# Side-chain swaps in a minibinder against a Hymenobacter protein

The starting design is a 94-residue minibinder modelled against an Immunity protein 35 domain-containing protein from Hymenobacter, possibly one domain of it. It sits mostly against the target's loops.

Target sequence: MLTKQEARRVAQTALAVIQEMPGNADLGLVLIGPLATESDLAWVFPFNTSEYVQTGNVGAMAVGVGPILVNRATGVPFVAPPMPLEHLLAQYAASNGEPYNWF

Starting design: MEKLLKKIVLEDGEYITIKELLEILKELGFNPDGVQIYEGDEENPDPTGPVIRISEENNRLIIEFYEDPEKPPVAVITIEETPLNTVVTIYRVQ

Structure prediction before any mutation:
């Protein structure tokens, strides 16, 4: 199973891909390290804009942001939708950590 | 009582900031200057300024805009993920 450090590296790579999307060019996205949590199937890495995280400037906060989950067994990342964490993890578990096409 | 004002479709993985939402509210005729932001049922410490209240419901984010926090919201923004995109919808509330 992946350690927190290994999973964080995977999450950082997934976040870098998101950051390069044209619609996100003006955002400086960072993982929120202190909020990272362990669950049975995944490491959970919340993220938001660097300005919001560093300064608390609410205007810089991105909304509609879900965390990046990294499967502890496979290392496969998932950029999750915004929902309560307990609900998100229950859906993730129901999909056996393979949340392809949740919608 | 809700009237659709605007619908915005974001590509998967694109996000919108509070500042961008406030700018859109201004374009739609609201005045969000000085807004304070609360989550869920947090108590309002300042009853005199405009407020945004953010909550989550059934896989979507609900953002309520109050001009007077002691009255009903005047606008509601929903943010919903679909398999293909993120849909941001802005309603006027009567």
């Amino acid at each position: 199973m992946l350690t927190k450090q290994e999973a964080r590296r995977v999450a950082q790579t997934a976040l870098a891909v998101i950051q390069e999307m044209p619609g996100n060019a003006d955002l400086g996205l960072v993982l929120i390290g202190p909020l990272a949590t362990e669950s049975d199937l995944a490491w959970v890495f919340p993220f938001n804009t660097s300005e919001y995280v560093q300064t608390g400037n609410v205007g810089a906060m991105a909304v509609g942001v879900g965390p990046i989950l990294v499967n502890r067994a496979t290392g496969v990342p998932f950029v999750a939708p915004p929902m309560p964490l307990e609900h998100l993890l229950a859906q993730y578990a129901a999909s056996n950590g393979e949340p392809y096409n949740w919608f | 009582m809700e009237k659709l004002l605007k619908k915005i479709v974001l590509e998967d993985g694109e996000y919108i900031t509070i500042k961008e939402l406030l700018e859109i509210l201004k374009e739609l005729g609201f005045n969000p200057d000085g807004v304070q932001i609360y989550e869920g049922d947090e108590e309002n410490p300042d009853p005199t300024g405009p407020v945004i209240r953010i909550s989550e419901e059934n896989n979507r984010l609900i953002i309520e805009f109050y001009e007077d926090p002691e009255k009903p919201p005047v606008a509601v923004i929903t943010i919903e993920e679909t398999p293909l995109n993120t849909v941001v919808t802005i309603y006027r509330v009567q």

In one binder loop, Gly13 and Glu14 hydrogen-bond to target Asn24 and Gly23, respectively, while Tyr15 lies among target Ile18, Leu27, Leu29, Phe47, Gly64 and Val65. Binder Ile16, Ile18 and Lys19, running into the first helix, form backbone hydrogen bonds with target Val63, Met61 and Gly59. The binder's strands reach target Val58, Val63, Met83 and Phe103.

Every structure and effect on binding described here is computed, not measured. Each variant is made from and compared with the working design, the best so far, which is initially the starting design.

## Variant 1

What follows from swapping binder isoleucine 18 to aspartate and isoleucine 79 to leucine?

Prediction: The pair is expected to hurt. Both isoleucines touch target Val63, and binder Ile18 also meets target Gly59 and Met61. The variant cannot be placed reliably. A charge on this nonpolar patch is a plausible cause, though neither swap is isolated.

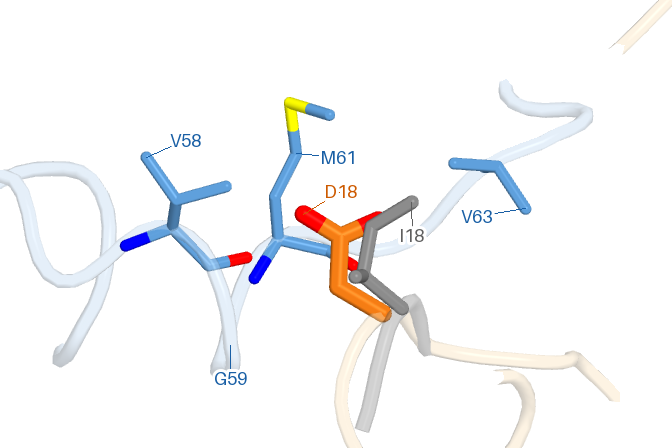
Isoleucine 18 to aspartate, overlaid on the earlier pose, with the old side chain gray, the new one orange, and target Val58, Gly59, Met61 and Val63 blue. In every panel, a dashed line is a polar contact in that particular model; the text goes by what most predictions agree on, which may be fewer bonds.

## Variant 2

How does binder leucine 21 to lysine fare?

Prediction: It scores below the working design. Leu21, in the first helix, only grazes target Val63, yet the variant has no dependable pose. So slight a contact explains little; the leucine may help support the binder's own fold.

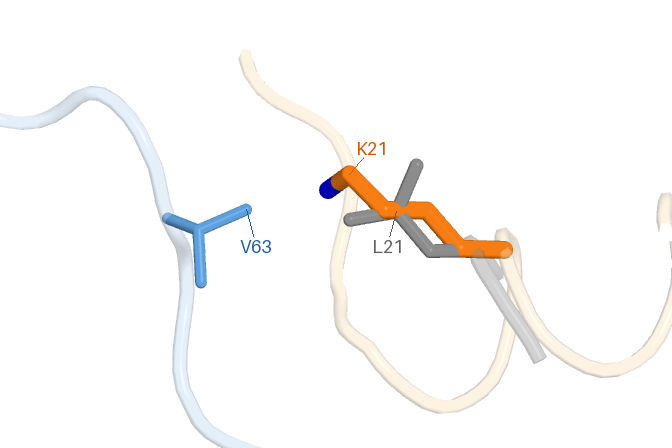
Leucine 21 to lysine, beside target Val63.

## Variant 3

What is the effect of binder threonine 17 to tyrosine with glutamate 81 to glutamine?

Prediction: The combination is predicted to be damaging. Loop residue Thr17 rests on target Ala60 and Met61, and strand residue Glu81 on target Phe103. Afterward the binder's placement is uncertain, and this pair alone cannot show which swap is responsible.

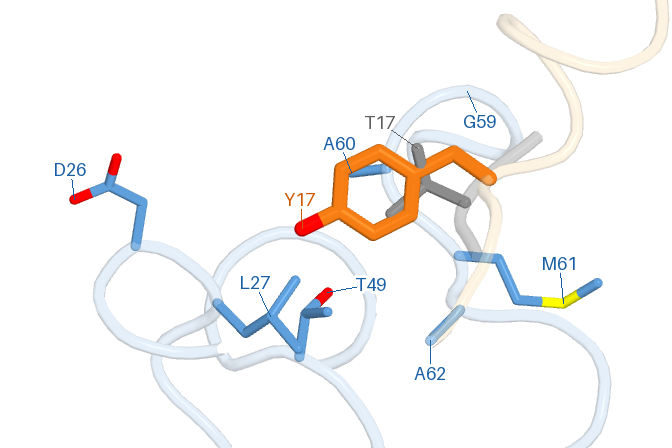
Threonine 17 to tyrosine, near target Leu27, Ala60 and Met61.

## Variant 4

What comes of binder tyrosine 15 to asparagine with threonine 82 to lysine?

Prediction: These swaps are expected to hurt. Tyr15 fills the hydrophobic site around target Leu27 and Phe47, whereas Thr82, in the fifth strand, just brushes target Phe103. No trustworthy pose emerges. Small, polar asparagine probably replaces the ring poorly, although the lysine may contribute.

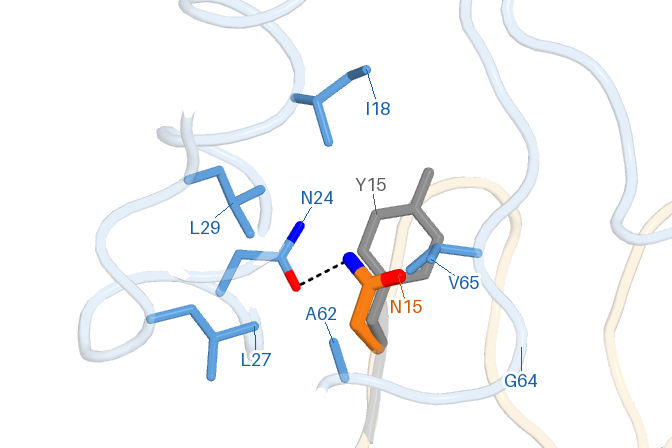
Tyrosine 15 to asparagine, among target Asn24, Leu27, Leu29 and Val65.

## Variant 5

How do binder glutamate 14 to aspartate and glutamate 56 to valine perform together?

Prediction: They score below the working design. Glu14 hydrogen-bonds to the backbone of target Gly23, and Glu56, in the third strand, leans on target Met83. Shorter side chains might miss these partners, but the new complex is too uncertain to tell.

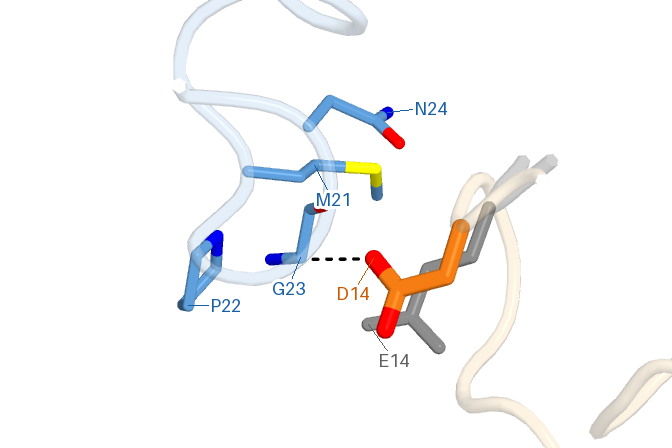
Glutamate 14 to aspartate, beside target Met21, Pro22, Gly23 and Asn24.

## Variant 6

What does binder threonine 82 to tryptophan do?

Prediction: It is predicted to be tolerated, scoring about the same, and is not kept. A glancing contact with target Phe103 gives way to one with target Pro81, so the large ring apparently finds little to grip. Binder Tyr15 loses its links to target Asn24 and Leu29, and binder Lys19 its packing against target Gly59, without evident net cost.

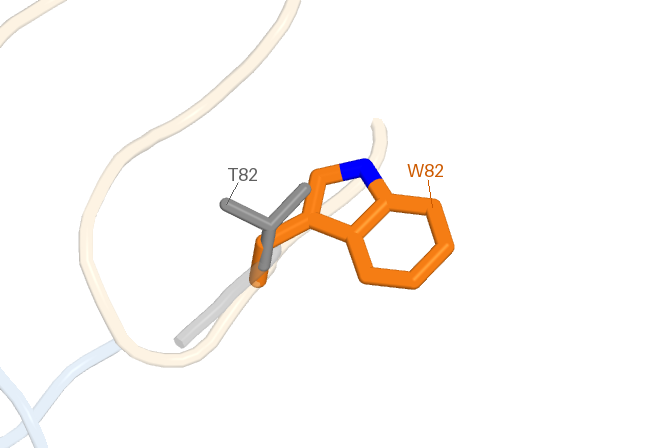
Threonine 82 to tryptophan, with the old binder overlaid on the new pose and no target residue near enough to draw.

## Variant 7

What happens with binder threonine 17 to tyrosine and proline 83 to valine?

Prediction: This pair is expected to hurt. Beforehand, Thr17 meets target Ala60 and Met61, and loop residue Pro83 meets target Phe103; afterward no pose is convincing. The tyrosine shared with variant 3 is a suspect, though losing proline's rigidity could also matter.

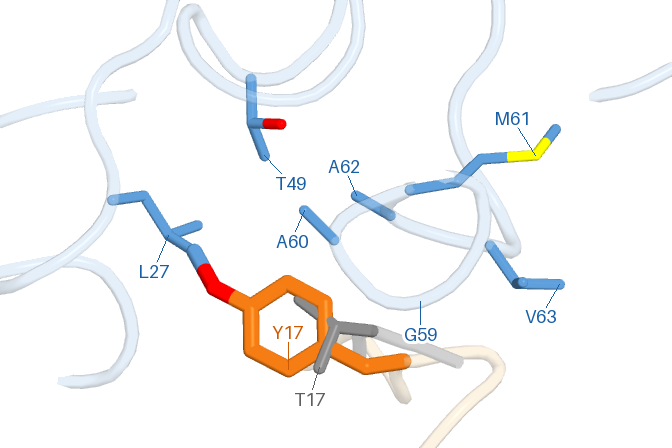
Threonine 17 to tyrosine, with target Ala60, Met61, Ala62 and Val63.

## Variant 8

How does the design respond to binder tyrosine 15 to leucine with isoleucine 79 to asparagine?

Prediction: It scores about level with the working design, which stays unchanged. Leu15 keeps the backbone hydrogen bond to target Asn24 and nestles against target Asn24, Leu27, Leu29, Ala62 and Val65. Binder Asn79 leaves target Val63 and skims target Gly64 and Pro82. A sizeable aliphatic side chain seems able to stand in for the ring.

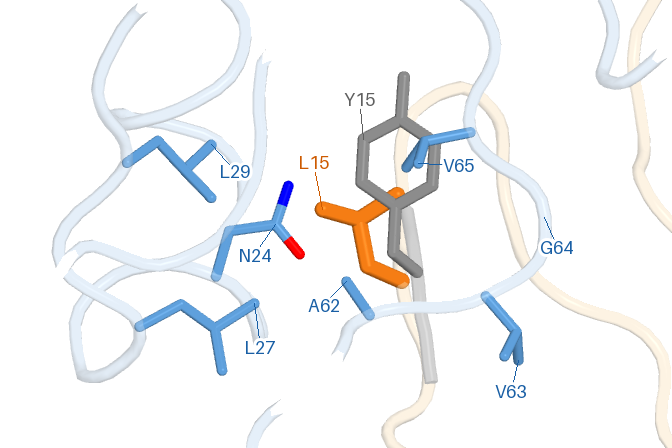
Tyrosine 15 to leucine, among target Asn24, Leu27, Leu29, Ala62 and Val65.

## Variant 9

What results from binder tyrosine 15 to tryptophan with isoleucine 16 to lysine?

Prediction: Together they are predicted to be damaging. The original residues occupy the site by target Phe47 and pair with the backbone of target Val63, respectively. The variant cannot be positioned with confidence. Tryptophan may be too bulky, or lysine unsuited to these nonpolar surroundings.

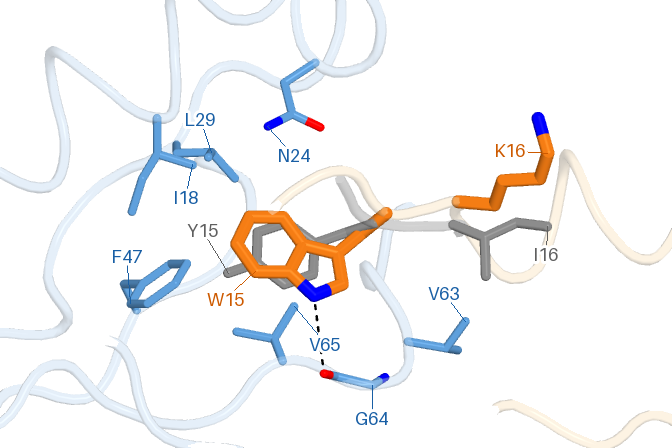
Tyrosine 15 to tryptophan and isoleucine 16 to lysine, near target Phe47, Val63 and Val65.

## Variant 10

What does binder threonine 17 to tyrosine do alone?

Prediction: It scores below the working design. Threonine's fit against target Ala60 and Met61 gives way to an uncertain pose, perhaps because there is no room for a ring. This swap could by itself account for variants 3 and 7, though that does not clear its partners.

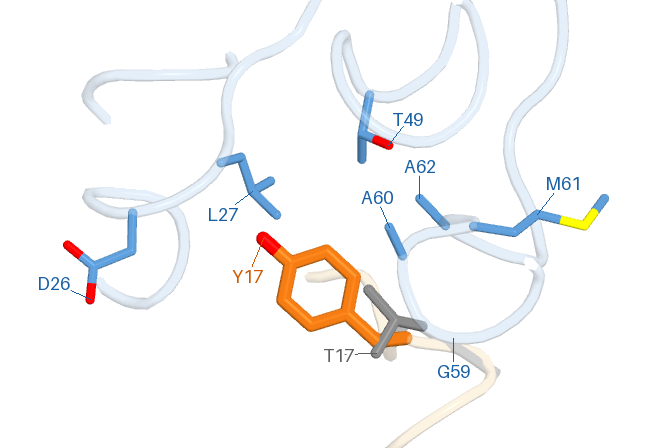
Threonine 17 to tyrosine, near target Asp26, Thr49, Ala60 and Met61.

## Variant 11

How does binder isoleucine 18 to serine fare?

Prediction: The swap is expected to hurt. Isoleucine covers target Gly59, Met61 and Val63, and with serine the binder finds no reliable placement. Serine could still make the backbone hydrogen bond to target Met61, so lost hydrophobic bulk is the likelier cause.

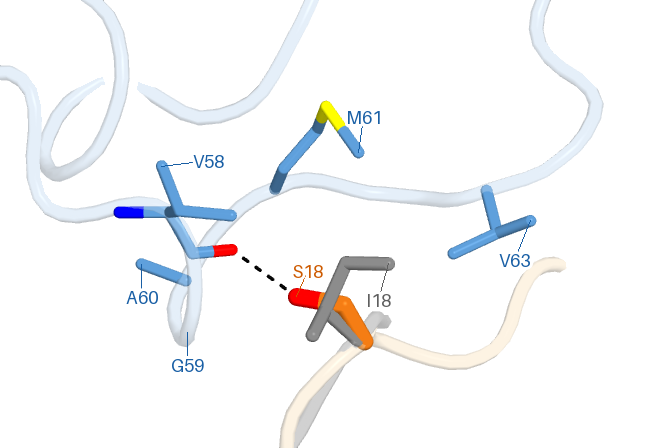
Isoleucine 18 to serine, facing target Gly59, Met61 and Val63.

## Variant 12

What about binder isoleucine 18 to alanine with isoleucine 79 to lysine?

Prediction: The pair is predicted to be damaging. Two nonpolar partners of target Val63 are replaced, and the resulting pose is doubtful. Alanine may be too small, consistent with the serine result, but the lysine's share is unknown.

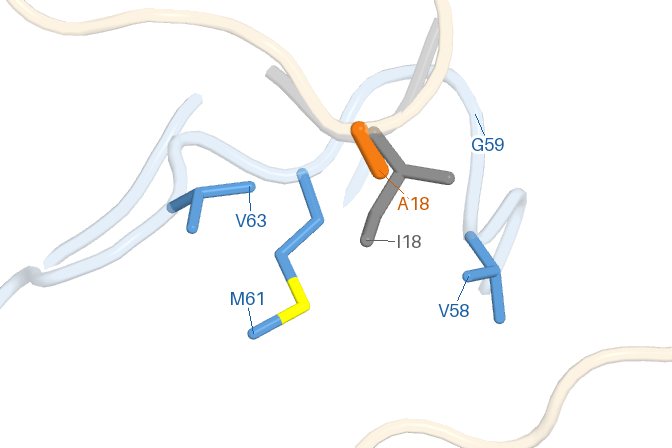
Isoleucine 18 to alanine, facing target Val58, Gly59, Met61 and Val63.

## Variant 13

What is the effect of binder aspartate 12 to threonine?

Prediction: It scores far above the working design and is carried forward. Either residue at this loop position only grazes target Met21. Binder Glu14 gains contact with that methionine, while binder Tyr15 loses contact with target Ile18. These small shifts do not explain so large a gain. Removing a negative charge near a nonpolar surface, or changing the loop's preferred shape, may contribute.

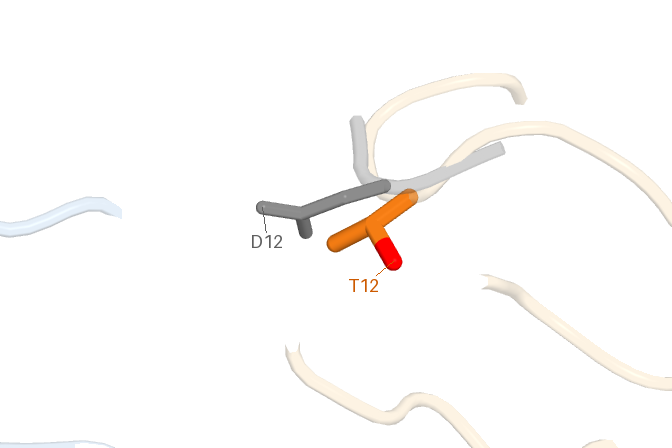
Aspartate 12 to threonine, with no target residue close enough to show.

## Variant 14

What follows from binder isoleucine 16 to tyrosine with isoleucine 37 to valine?

Prediction: The pair is expected to help, and both swaps join the working design. Tyr16 retains the backbone pairing with target Val63, and Val37, in the second strand, still meets target Val58. New contacts arise elsewhere: binder Leu21, Glu81 and Pro83 settle against target Val63, Pro81 and Trp102, respectively. This suggests a subtle reseating that cannot be credited to either swap alone.

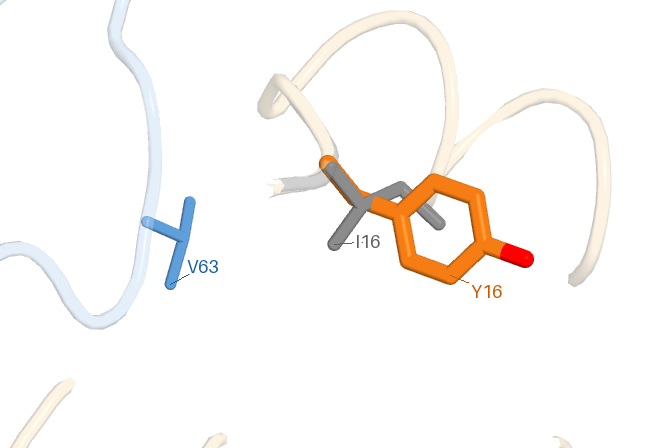
Isoleucine 16 to tyrosine, beside target Val63.

## Variant 15

How do binder glycine 13 to valine and tyrosine 15 to threonine perform together?

Prediction: They score far below the working design. Both positions keep their backbone hydrogen bonds to target Asn24, and Val13 adds contacts with target Ile18, Met21 and Val79. Binder Thr15 touches target Ala62 and hydrogen-bonds to the backbone of target Val63, but gives up target Leu27, Phe47, Gly64 and Val65. Binder Leu21, Glu56 and Pro83 also lose contacts. Vacating the ring's site probably outweighs the additions, though valine could also strain the loop.

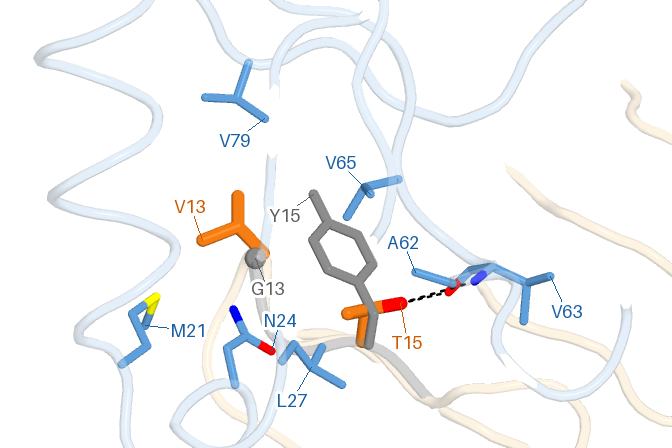
Tyrosine 15 to threonine and glycine 13 to valine, near target Met21, Asn24, Ala62 and Val63.

## Variant 16

What comes of binder isoleucine 52 to leucine with leucine 61 to valine?

Prediction: The combination is predicted to be advantageous, and both swaps are kept. Position 52, in the third strand, has no consistent target contact before or after. Val61, in the fourth, keeps target Val63 and adds target Pro82. Binder Glu56 shifts from target Pro84 to Pro82 and hydrogen-bonds to the backbone of target Met83, while binder Asn58 bonds to target Gln91. The smaller valine may let the sheet approach this target loop, although Leu52 could act through the fold.

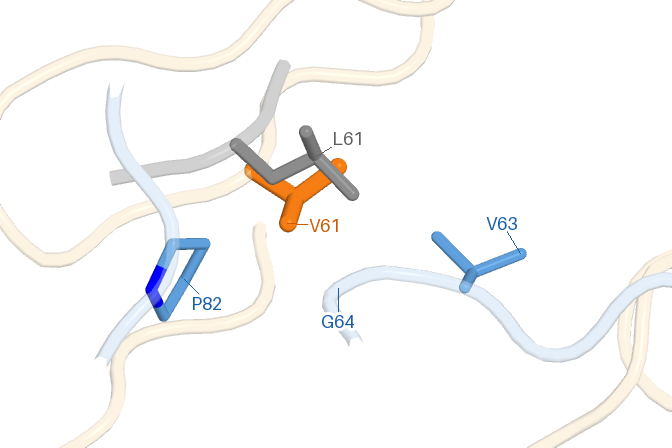
Leucine 61 to valine, beside target Val63, Gly64 and Pro82.

## Variant 17

What does binder tyrosine 15 to serine do?

Prediction: It is expected to hurt. Serine keeps the backbone hydrogen bond to target Asn24 but none of the ring's packing against target Leu27, Phe47, Gly64 and Val65. Farther away, binder Glu56 and Arg60 lose hydrogen bonds to target Met83 and Pro82, and binder Val61 parts from target Val63. This single swap suggests that the backbone bond is not enough without a side chain filling the site.

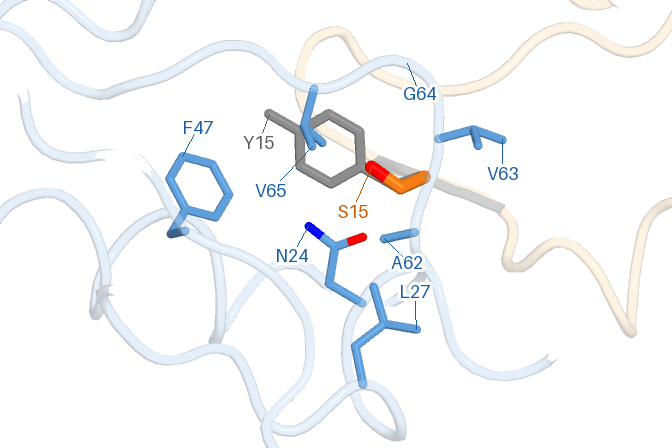
Tyrosine 15 to serine, among target Asn24, Leu27, Phe47 and Val65.

## Variant 18

How does binder glutamate 81 to glutamine fare alone?

Prediction: It is predicted to be tolerated, with no clear gain, and is not adopted. Both side chains lie against target Pro81 and Pro82, so the charge appears dispensable. Binder Arg60 loses its backbone bond to target Pro82, and binder Val61 its contact with target Val63, with little net effect.

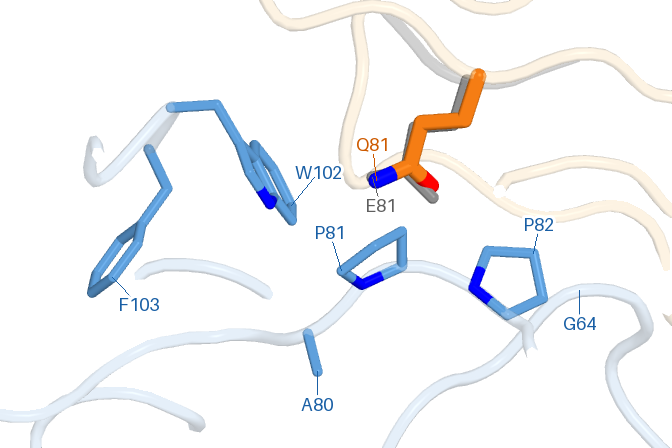
Glutamate 81 to glutamine, near target Pro81, Pro82, Trp102 and Phe103.

## Variant 19

What is the effect of binder tyrosine 15 to phenylalanine?

Prediction: It scores about the same as the working design, which keeps tyrosine. Phenylalanine preserves the backbone bond to target Asn24 and the contacts with target Leu27, Phe47, Gly64 and Val65, implying that the hydroxyl adds little. Hydrogen bonds from binder Asn58 and Arg60 to target Gln91 and Pro82 disappear without an evident penalty.

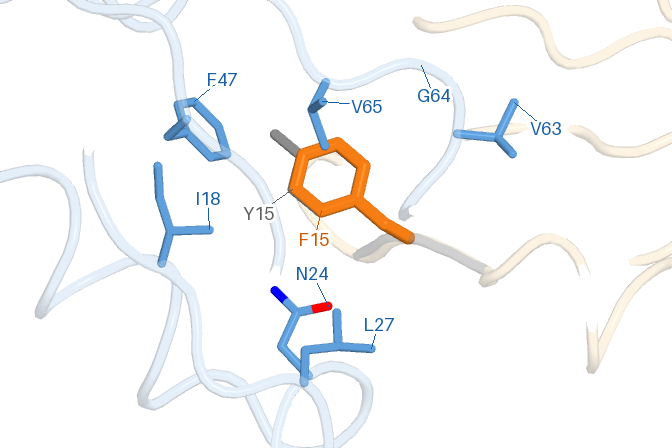
Tyrosine 15 to phenylalanine, among target Leu27, Phe47, Gly64 and Val65.

## The resulting design and what the target wants

The best design overall is variant 16, which scores far above the start and has a confidently predicted interface. It carries aspartate 12 to threonine, isoleucine 16 to tyrosine, isoleucine 37 to valine, isoleucine 52 to leucine and leucine 61 to valine.

Final design: MEKLLKKIVLETGEYYTIKELLEILKELGFNPDGVQVYEGDEENPDPTGPVLRISEENNRVIIEFYEDPEKPPVAVITIEETPLNTVVTIYRVQ

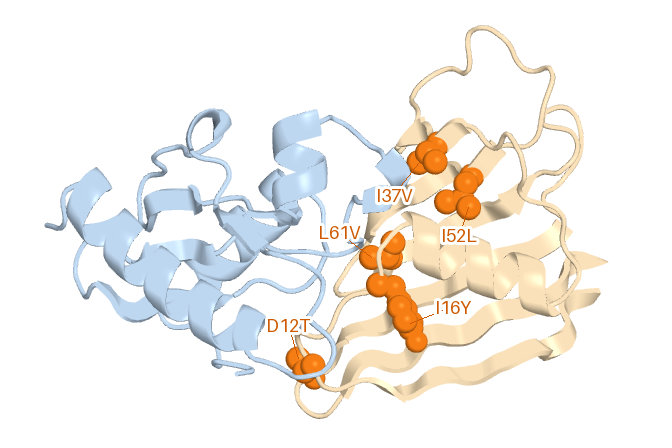
The whole final complex, with the target pale blue, the binder pale orange and the side chains that differ from the start as orange spheres.

The predictions favor a binder whose residues 13 to 19 hydrogen-bond, largely through the backbone, to target Gly23, Asn24, Gly59, Met61 and Val63, with nonpolar packing alongside. Binder position 15 calls for a substantial hydrophobic side chain against target Leu27 and Val65: tyrosine, phenylalanine or, in the one pairing tried, leucine. Position 18 favors isoleucine over target Met61 and Val63, position 17 compact threonine over tyrosine, and position 21 leucine over lysine.

At binder position 12, threonine is strongly favored over aspartate, and in the final model it lies against target Trp102 and Phe103. Binder Tyr16 with Val37, and Leu52 with Val61, are favored as pairs, accompanied by wider contact around target Pro81 and Pro82. Binder position 81 accepts glutamate or glutamine, and extra bulk at 82 brings no predicted benefit.

The predictions argue against small polar residues at binder positions 15 and 18, a bulky ring at 17, and added charge beside the nonpolar patch around target Val63.